Side-chain changes in a minibinder against a glyoxalase-family protein

A tyrosine on one of the target's strands lay at the centre of the site, with leucines, tryptophans and arginines nearby. The target was a glyoxalase/fosfomycin resistance/dioxygenase domain-containing protein from Alphaproteobacteria, and the binder had 72 residues. All structures and binding outcomes were computed rather than measured.

Target sequence: MKKWIGILLSAGAIVGCSTSIAPAVTESVVVEAPDANTQKFPTDLRRVSLIVDDIDESLKLYRDVLEFEVNYDAMVTMSGVALPAGEPGAQARLVLISSNDSWVGWIGLLQWIDPPLERNFAPDRMGIGDAILVFNTEKVDEHCEAAARLPGIKVTTEASNTTYPARGDGDPIVVRTCYLFDRDGYFMELNKVLDRDSYNEY

Starting binder: PIDVAKLSPDEEQALVNELSDNGDLSIDPDSPLAQEVLAQIRRLLASDNPEYRKKAKRLAALLQQFGLRIDR

Co-folded model of the target and the binder:
């Protein structure tokens, strides 16, 4: 079976190579390192998009406290076809933010501007249908304390340590964690797995 | 004809909006403009100039949020 594919590629490449074609595109196909590693899954969670009441207020948490970078900030016209929300033709603002990874872990902030989307209540409890956003941060205490000073943020558990037994002969696992609702009722965990040198800093 | 290497951040956003199908926040990968932008990004990624590589990586990451893949 690969003989058939190889024959087709050889015939095309031989004819093209002798006449003039720049090899860079052909060589980039060769760069595909086949199966050098582990299993690949077909699905990534590239972005979570949050519908928010006021992007500028949300950015105080996500950009200013949690230190995400804004990569896109534009007015868009909503078709009403893709998202079952608002009216067709509504004007919305879309902001896209990211941190360390260029492919996964992006956050979208989406606000209907004209006409605005009606606000559902912002619960102080979670239920079925809610999501929990988990952030790893090197600055759990600093971020948690700064978030608590923002209007509309509800810290439900201040930064604290939880110790988990190690597997086998390893050290215990200690996680520094803070829990909060953002101003729109999205719930999140800020955490860091602590190393041994960090245990006494808290 | 657009020169991706010279776009300001505001011009990059305007380009993304032109590429997207207004209101659906997605990009048709077969459009001539999308193909030209992808070709320019690939050349900048291969450049010896680190500022060109950085700019191309940033724009590529943004375009992927609108469903336009660079590597496949």
């Amino acid at each position: 079976m690969k003989k058939w594919i190889g024959i087709l590629l050889s015939a095309g490449a031989i004819v093209g190579c002798s006449t003039s074609i720049a090899p860079a595109v052909t060589e980039s196909v060769v760069v595909e390192a086949p199966d050098a590693n582990t299993q690949k899954f077909p699905t990534d969670l590239r972005r979570v998009s949050l519908i928010v009441d006021d992007i500028d207020e949300s950015l105080k948490l996500y950009r200013d406290v949690l230190e995400f970078e804004v990569n896109y900030d534009a007015m868009v016209t909503m078709s009403g076809v893709a998202l079952p929300a608002g009216e067709p033709g509504a004007q919305a603002r879309l902001v896209l933010i990211s941190s360390n990874d260029s492919w996964v872990g992006w956050i979208g902030l989406l606000q209907w501007i004209d006409p605005p989307l009606e606000r559902n209540f912002a619960p102080d409890r979670m239920g079925i249908g809610d999501a929990i956003l988990v952030f790893n941060t090197e600055k759990v205490d600093e971020h948690c304390e700064a978030a608590a000073r923002l209007p509309g943020i509800k810290v439900t558990t201040e930064a604290s340590n939880t110790t988990y037994p190690a597997r086998g002969d390893g050290d215990p696992i200690v996680v520094r964690t803070c829990y909060l609702f953002d101003r729109d009722g999205y719930f999140m965990e800020l955490n860091k797995v602590l190393d041994r040198d960090s245990y006494n800093e808290y | 004809p657009i020169d991706v290497a010279k776009l300001s951040p505001d011009e990059e956003q305007a380009l993304v909006n032109e590429l997207s199908d207004n209101g659906d926040l997605s990009i048709d990968p077969d459009s001539p403009l999308a193909q030209e932008v992808l070709a320019q990004i690939r050349r900048l990624l291969a450049s010896d100039n680190p500022e060109y590589r950085k700019k191309a990586k940033r724009l590529a990451a943004l375009l992927q949020q609108f469903g336009l893949r660079i590597d496949r």

Each variant was made from the best design so far, the incumbent, and compared with it. The first changed binder Phe66 to Ile in helix 3, where the ring had rested against target Tyr72 and Leu96. Computed binding fell sharply. The variant could not be placed reliably, but a shorter, branched side chain probably could not fill the ring's space.

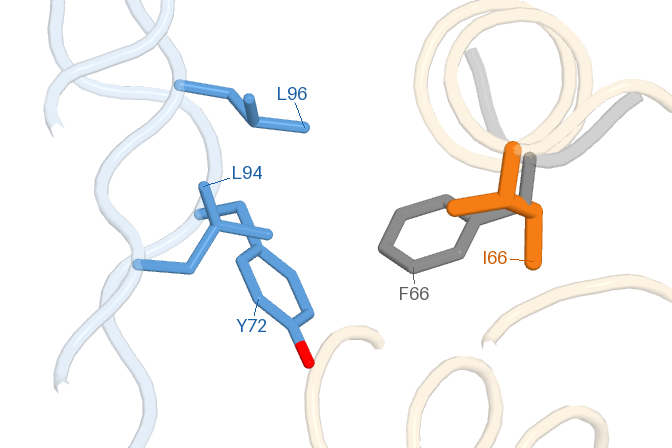
Phe66 to Ile, overlaid on the earlier pose, with the old side chain gray, the new one orange and target Tyr72, Leu94 and Leu96 blue. Dashes in these pictures mark polar contacts in a single prediction; the text goes by what most predictions agree on, which may be fewer bonds.

Next, binder Gln65 was changed to Val. This helix 3 glutamine had hydrogen-bonded to target Arg47 and lain against Leu96 and Trp106. The variant underperformed in silico. Its pose was uncertain, though valine plausibly lacked the reach and polar tip needed here.

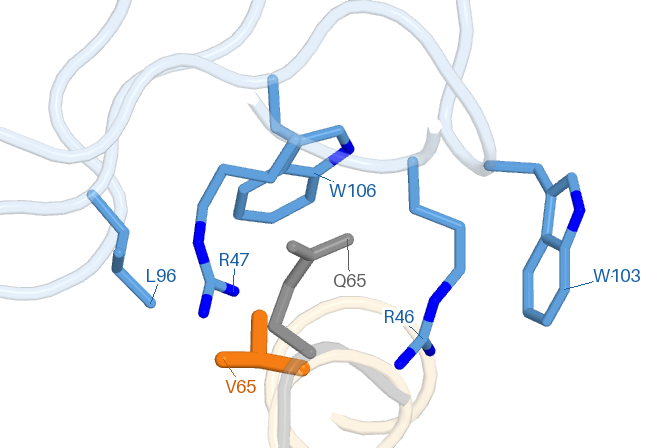
Gln65 to Val, overlaid on the earlier pose near target Arg47, Leu96 and Trp106.

Binder Gln64 to Phe replaced a helix 3 residue that touched target Trp103 and made a backbone hydrogen bond with Arg46. The predicted effect was positive, and the variant became the incumbent. The ring packed against both residues, as may suit an aromatic group beside flat indole and guanidinium surfaces. Binder Gln65 gained contact with Arg46 and a hydrogen bond to the Trp103 backbone, while binder Ala61 and Arg69 parted from Trp106 and Trp103, respectively.

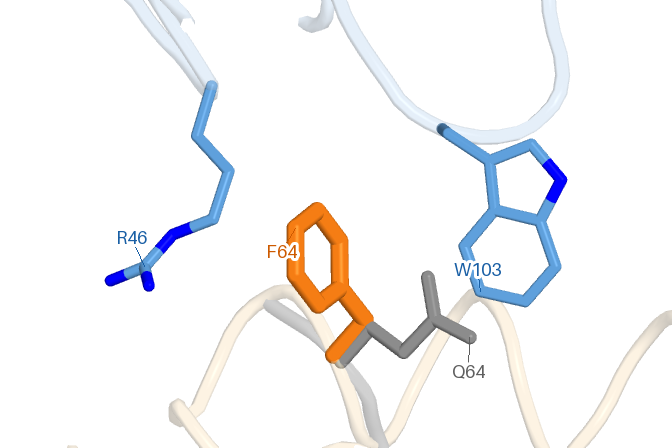
Gln64 to Phe beside target Arg46 and Trp103.

In helix 1, binder Asn17 to Thr altered a residue that both leaned on target Tyr72 and hydrogen-bonded to it. Computed binding went up, and the change was kept. Threonine retained only the hydrogen bond, and binder Gln13 stopped packing against target Asp73, so the contacts did not explain the gain.

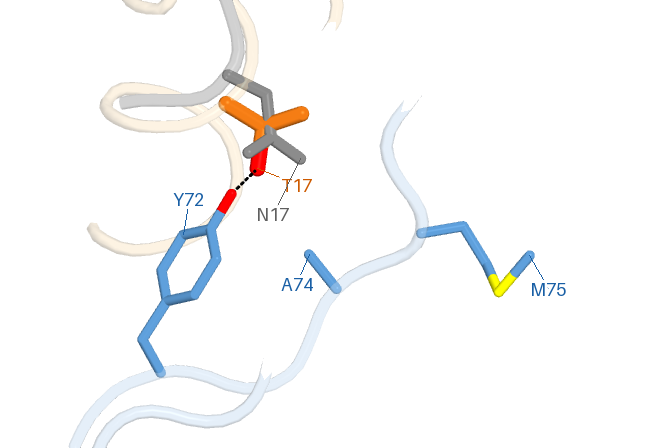
Asn17 to Thr near target Tyr72, Ala74 and Met75.

Binder Thr17 to Asp then replaced that new hydrogen-bond partner of target Tyr72. By the model, this variant was less likely to bind. The bond survived and binder Gln13 regained its packing with target Asp73, but the binder moved. The cost may have come from partly burying a charge near that acidic residue.

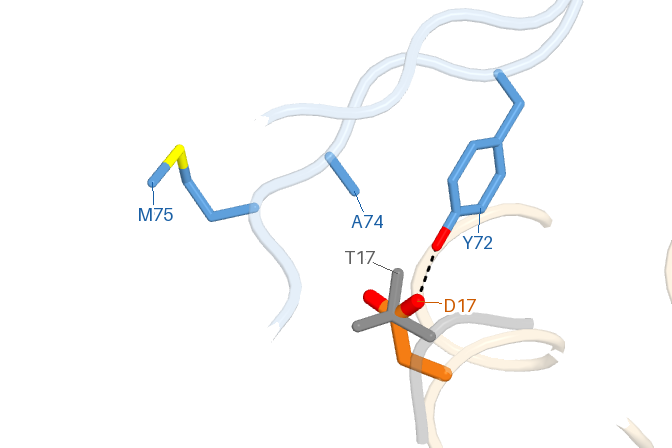
Thr17 to Asp near target Tyr72, Ala74 and Met75.

Binder Phe64 to Leu exchanged the ring lying against target Arg46 and Trp103 for an aliphatic group. The predicted effect was negative. Leucine reached only Trp103, and binder Gln65 lost its bond to that residue's backbone, suggesting that the ring's size and flatness mattered beyond hydrophobicity.

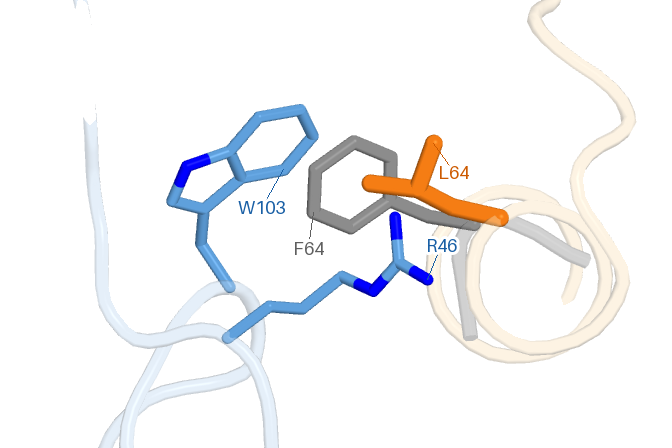
Phe64 to Leu beside target Arg46 and Trp103.

Binder Gln65 to Leu replaced a residue that now hydrogen-bonded to target Arg47 and the Trp103 backbone while touching Arg46, Leu96 and Trp106. The variant underperformed badly in silico. No dependable pose emerged. Together with the valine result, this implied that the position needed its hydrogen-bonding amide despite having hydrophobic neighbours.

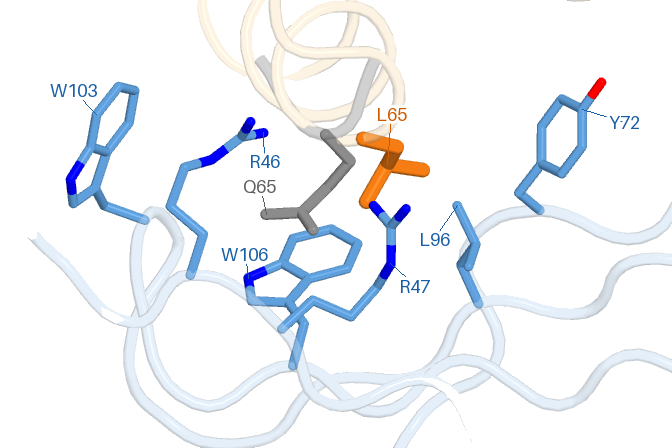
Gln65 to Leu among target Arg46, Arg47, Leu96, Trp103 and Trp106.

In the loop after helix 3, binder Gly67, which only grazed target Arg46, was changed to Val. Computed binding dropped steeply. Valine found no lasting partner, and the binder shifted. Its Gly23 gained a backbone bond to target Ser79, but its Phe64 and Gln65 lost their packing against Arg46, and Gln65 its bond to Trp103. Glycine may have allowed a turn at the helix end that valine could not adopt.

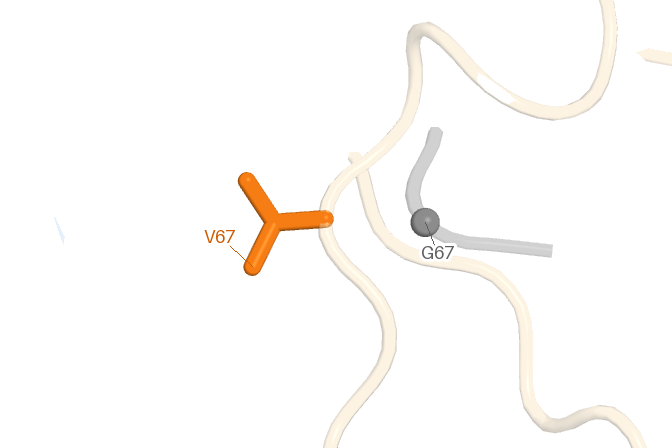
Gly67 to Val, with the old binder overlaid on the new pose and no target residue close enough to draw.

Binder Asp24 to Lys and Leu25 to Glu were made together in the loop after helix 1. The aspartate had hydrogen-bonded to target Ser79, and the leucine had touched Leu94. The predicted effect was strongly negative. Lys24 merely brushed target Thr77, although Glu25 formed a salt bridge with Arg47 and binder Asn22 bonded to Thr77. These polar contacts apparently did not repay those lost, but neither change could be blamed alone.

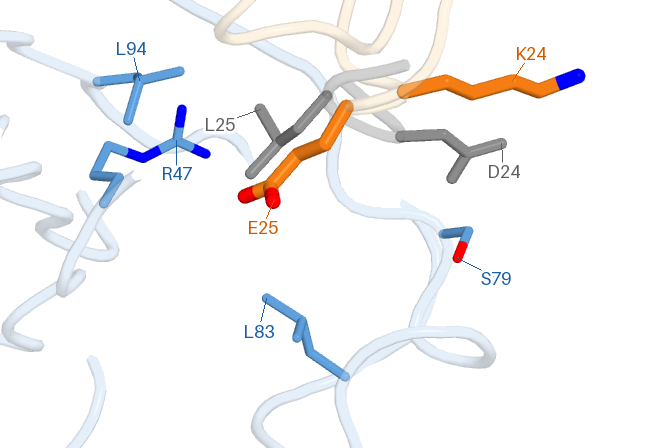
Asp24 to Lys and Leu25 to Glu near target Arg47, Ser79, Leu83 and Leu94.

Binder Phe66 to Val again replaced the ring against target Tyr72 and Leu96. The model made this variant far less likely to bind. Valine held no stable contact, the pose moved, and binder Gln65 came away from Leu96. As with isoleucine, a compact branched residue seemed unable to span this hydrophobic patch.

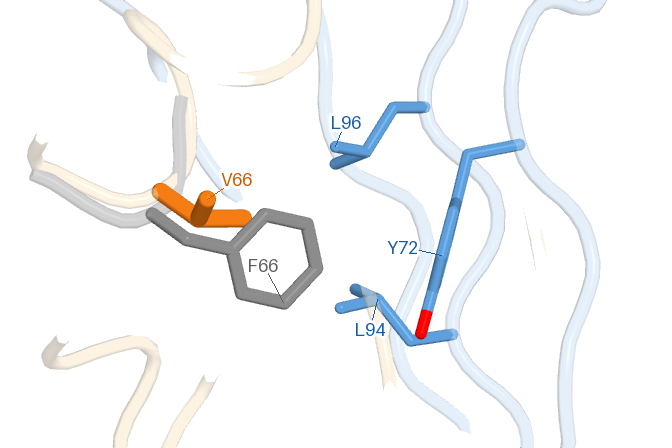
Phe66 to Val near target Tyr72, Leu94 and Leu96.

Another variant paired binder Gln13 to Leu in helix 1 with Ala60 to Val in helix 3. The glutamine had touched target Tyr72 and bonded to the Asp73 backbone, while the alanine had scarcely reached Trp103. Computed binding went down. In a shifted pose, Leu13 stayed against Tyr72 and Val60 met Trp103. The lost hydrogen bond may have outweighed the added packing, though the changes were not tested separately.

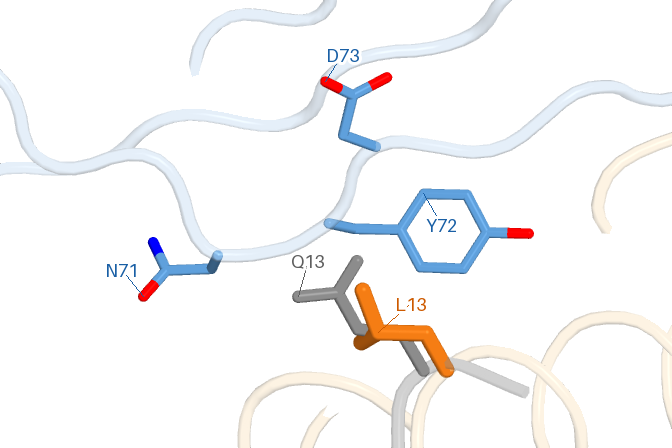
Gln13 to Leu beside target Asn71, Tyr72 and Asp73.

Binder Lys57 to Arg and Leu62 to Met both lay in helix 3, where the lysine had no regular partner and the leucine touched target Tyr72 and Trp106. Computed binding was essentially unchanged, and the incumbent stayed. Arg57 remained unengaged, and Met62 kept Tyr72 while trading Trp106 for Asn71, perhaps an even exchange.

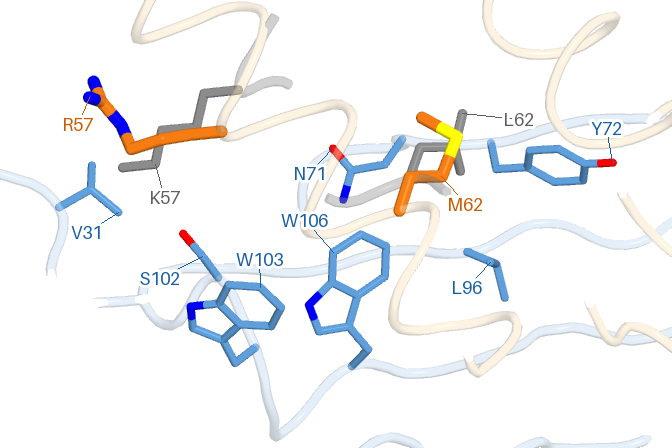
Lys57 to Arg and Leu62 to Met with target Asn71, Tyr72, Ser102 and Trp106.

Binder Ala61 to Met and Leu62 to Val followed in the same helix. The alanine had sat against target Ser102 and Trp103, and the leucine against Tyr72 and Trp106. This variant outperformed the incumbent in silico and replaced it. Met61 kept alanine's partners and added Trp106, while Val62 touched Asn71 and Tyr72. As the pose adjusted, binder Lys57 and Arg58 hydrogen-bonded to target Ser102 and Asn71, respectively, and binder Gln13 packed against Asp73. A long, flexible side chain beside a smaller neighbour may have fitted the tryptophans better, but the credit belonged to the pair.

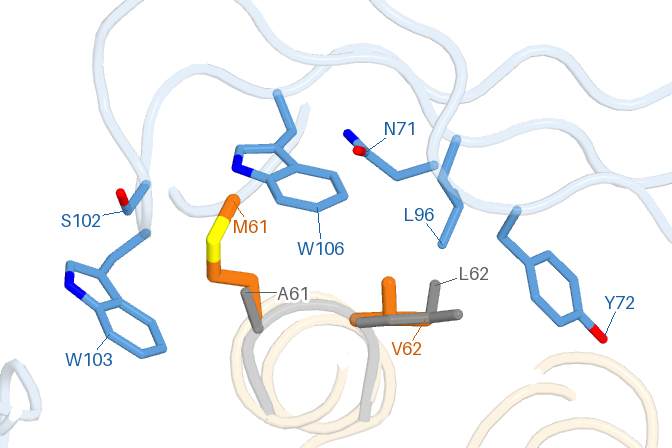
Ala61 to Met and Leu62 to Val with target Asn71, Tyr72, Ser102, Trp103 and Trp106.

In helix 2, binder Leu45 to Pro altered a residue with no persistent target contact. The predicted effect was negative. Proline only skimmed target Val29. Binder Ala60 gained contact with Trp103, but binder Arg58 lost its salt bridge to Glu69 and its bond to Asn71. Proline probably disturbed the helix and, through it, the binding face.

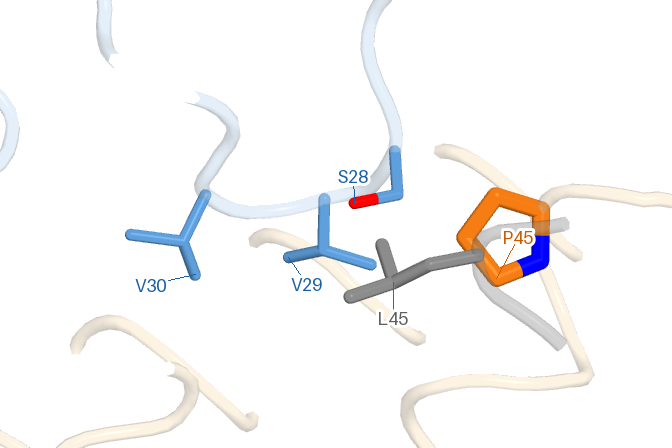
Leu45 to Pro near target Ser28, Val29 and Val30.

Binder Thr17 to Asp was repeated on the newer incumbent, where threonine still bonded to target Tyr72. Computed binding again went down. Aspartate kept the bond, but the pose shifted, bringing binder Ala60 onto target Trp103 and drawing binder Phe66 off Leu94 and Leu96. The same outcome in two backgrounds suggested a preference for a neutral partner here.

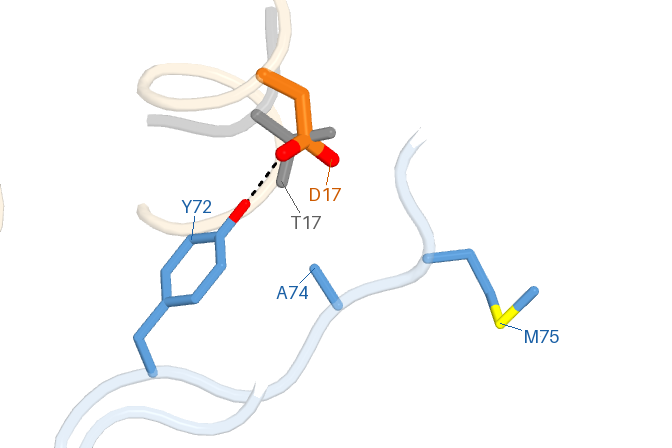
Thr17 to Asp in the newer incumbent, near target Tyr72, Ala74 and Met75.

The best design overall carried Asn17 to Thr, Ala61 to Met, Leu62 to Val and Gln64 to Phe. By the model, it was far more likely to bind than the starting design, and its interface was predicted with confidence.

Final binder: PIDVAKLSPDEEQALVTELSDNGDLSIDPDSPLAQEVLAQIRRLLASDNPEYRKKAKRLAMVLFQFGLRIDR

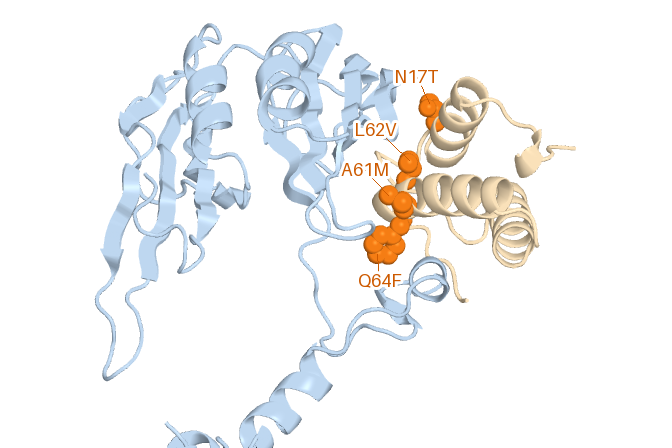
The final complex, with the target pale blue, the binder pale orange and side chains that differ from the start as orange spheres.

The predictions favored an interface carried mainly by binder helix 3. It called for phenylalanine at 66 against target Tyr72, Leu94 and Leu96, glutamine at 65 bonding to Arg47 and the Trp103 backbone, and an aromatic ring at 64 against Arg46 and Trp103. Binder Met61 and Val62 were favored as a pair, covering the tryptophans and Tyr72, with binder Lys57 bonding to target Ser102 and binder Arg58 to Glu69 and Asn71. From helix 1, Gln13, Val16 and a neutral, polar Thr17 further enclosed the target tyrosine, while binder Asp24 and Leu25 met target Ser79 and Val76. The predictions disfavored the aliphatic replacements tried at binder positions 64 to 66, valine in place of Gly67, aspartate at 17 and proline at 45, as well as the pairs Lys24 with Glu25 and Leu13 with Val60.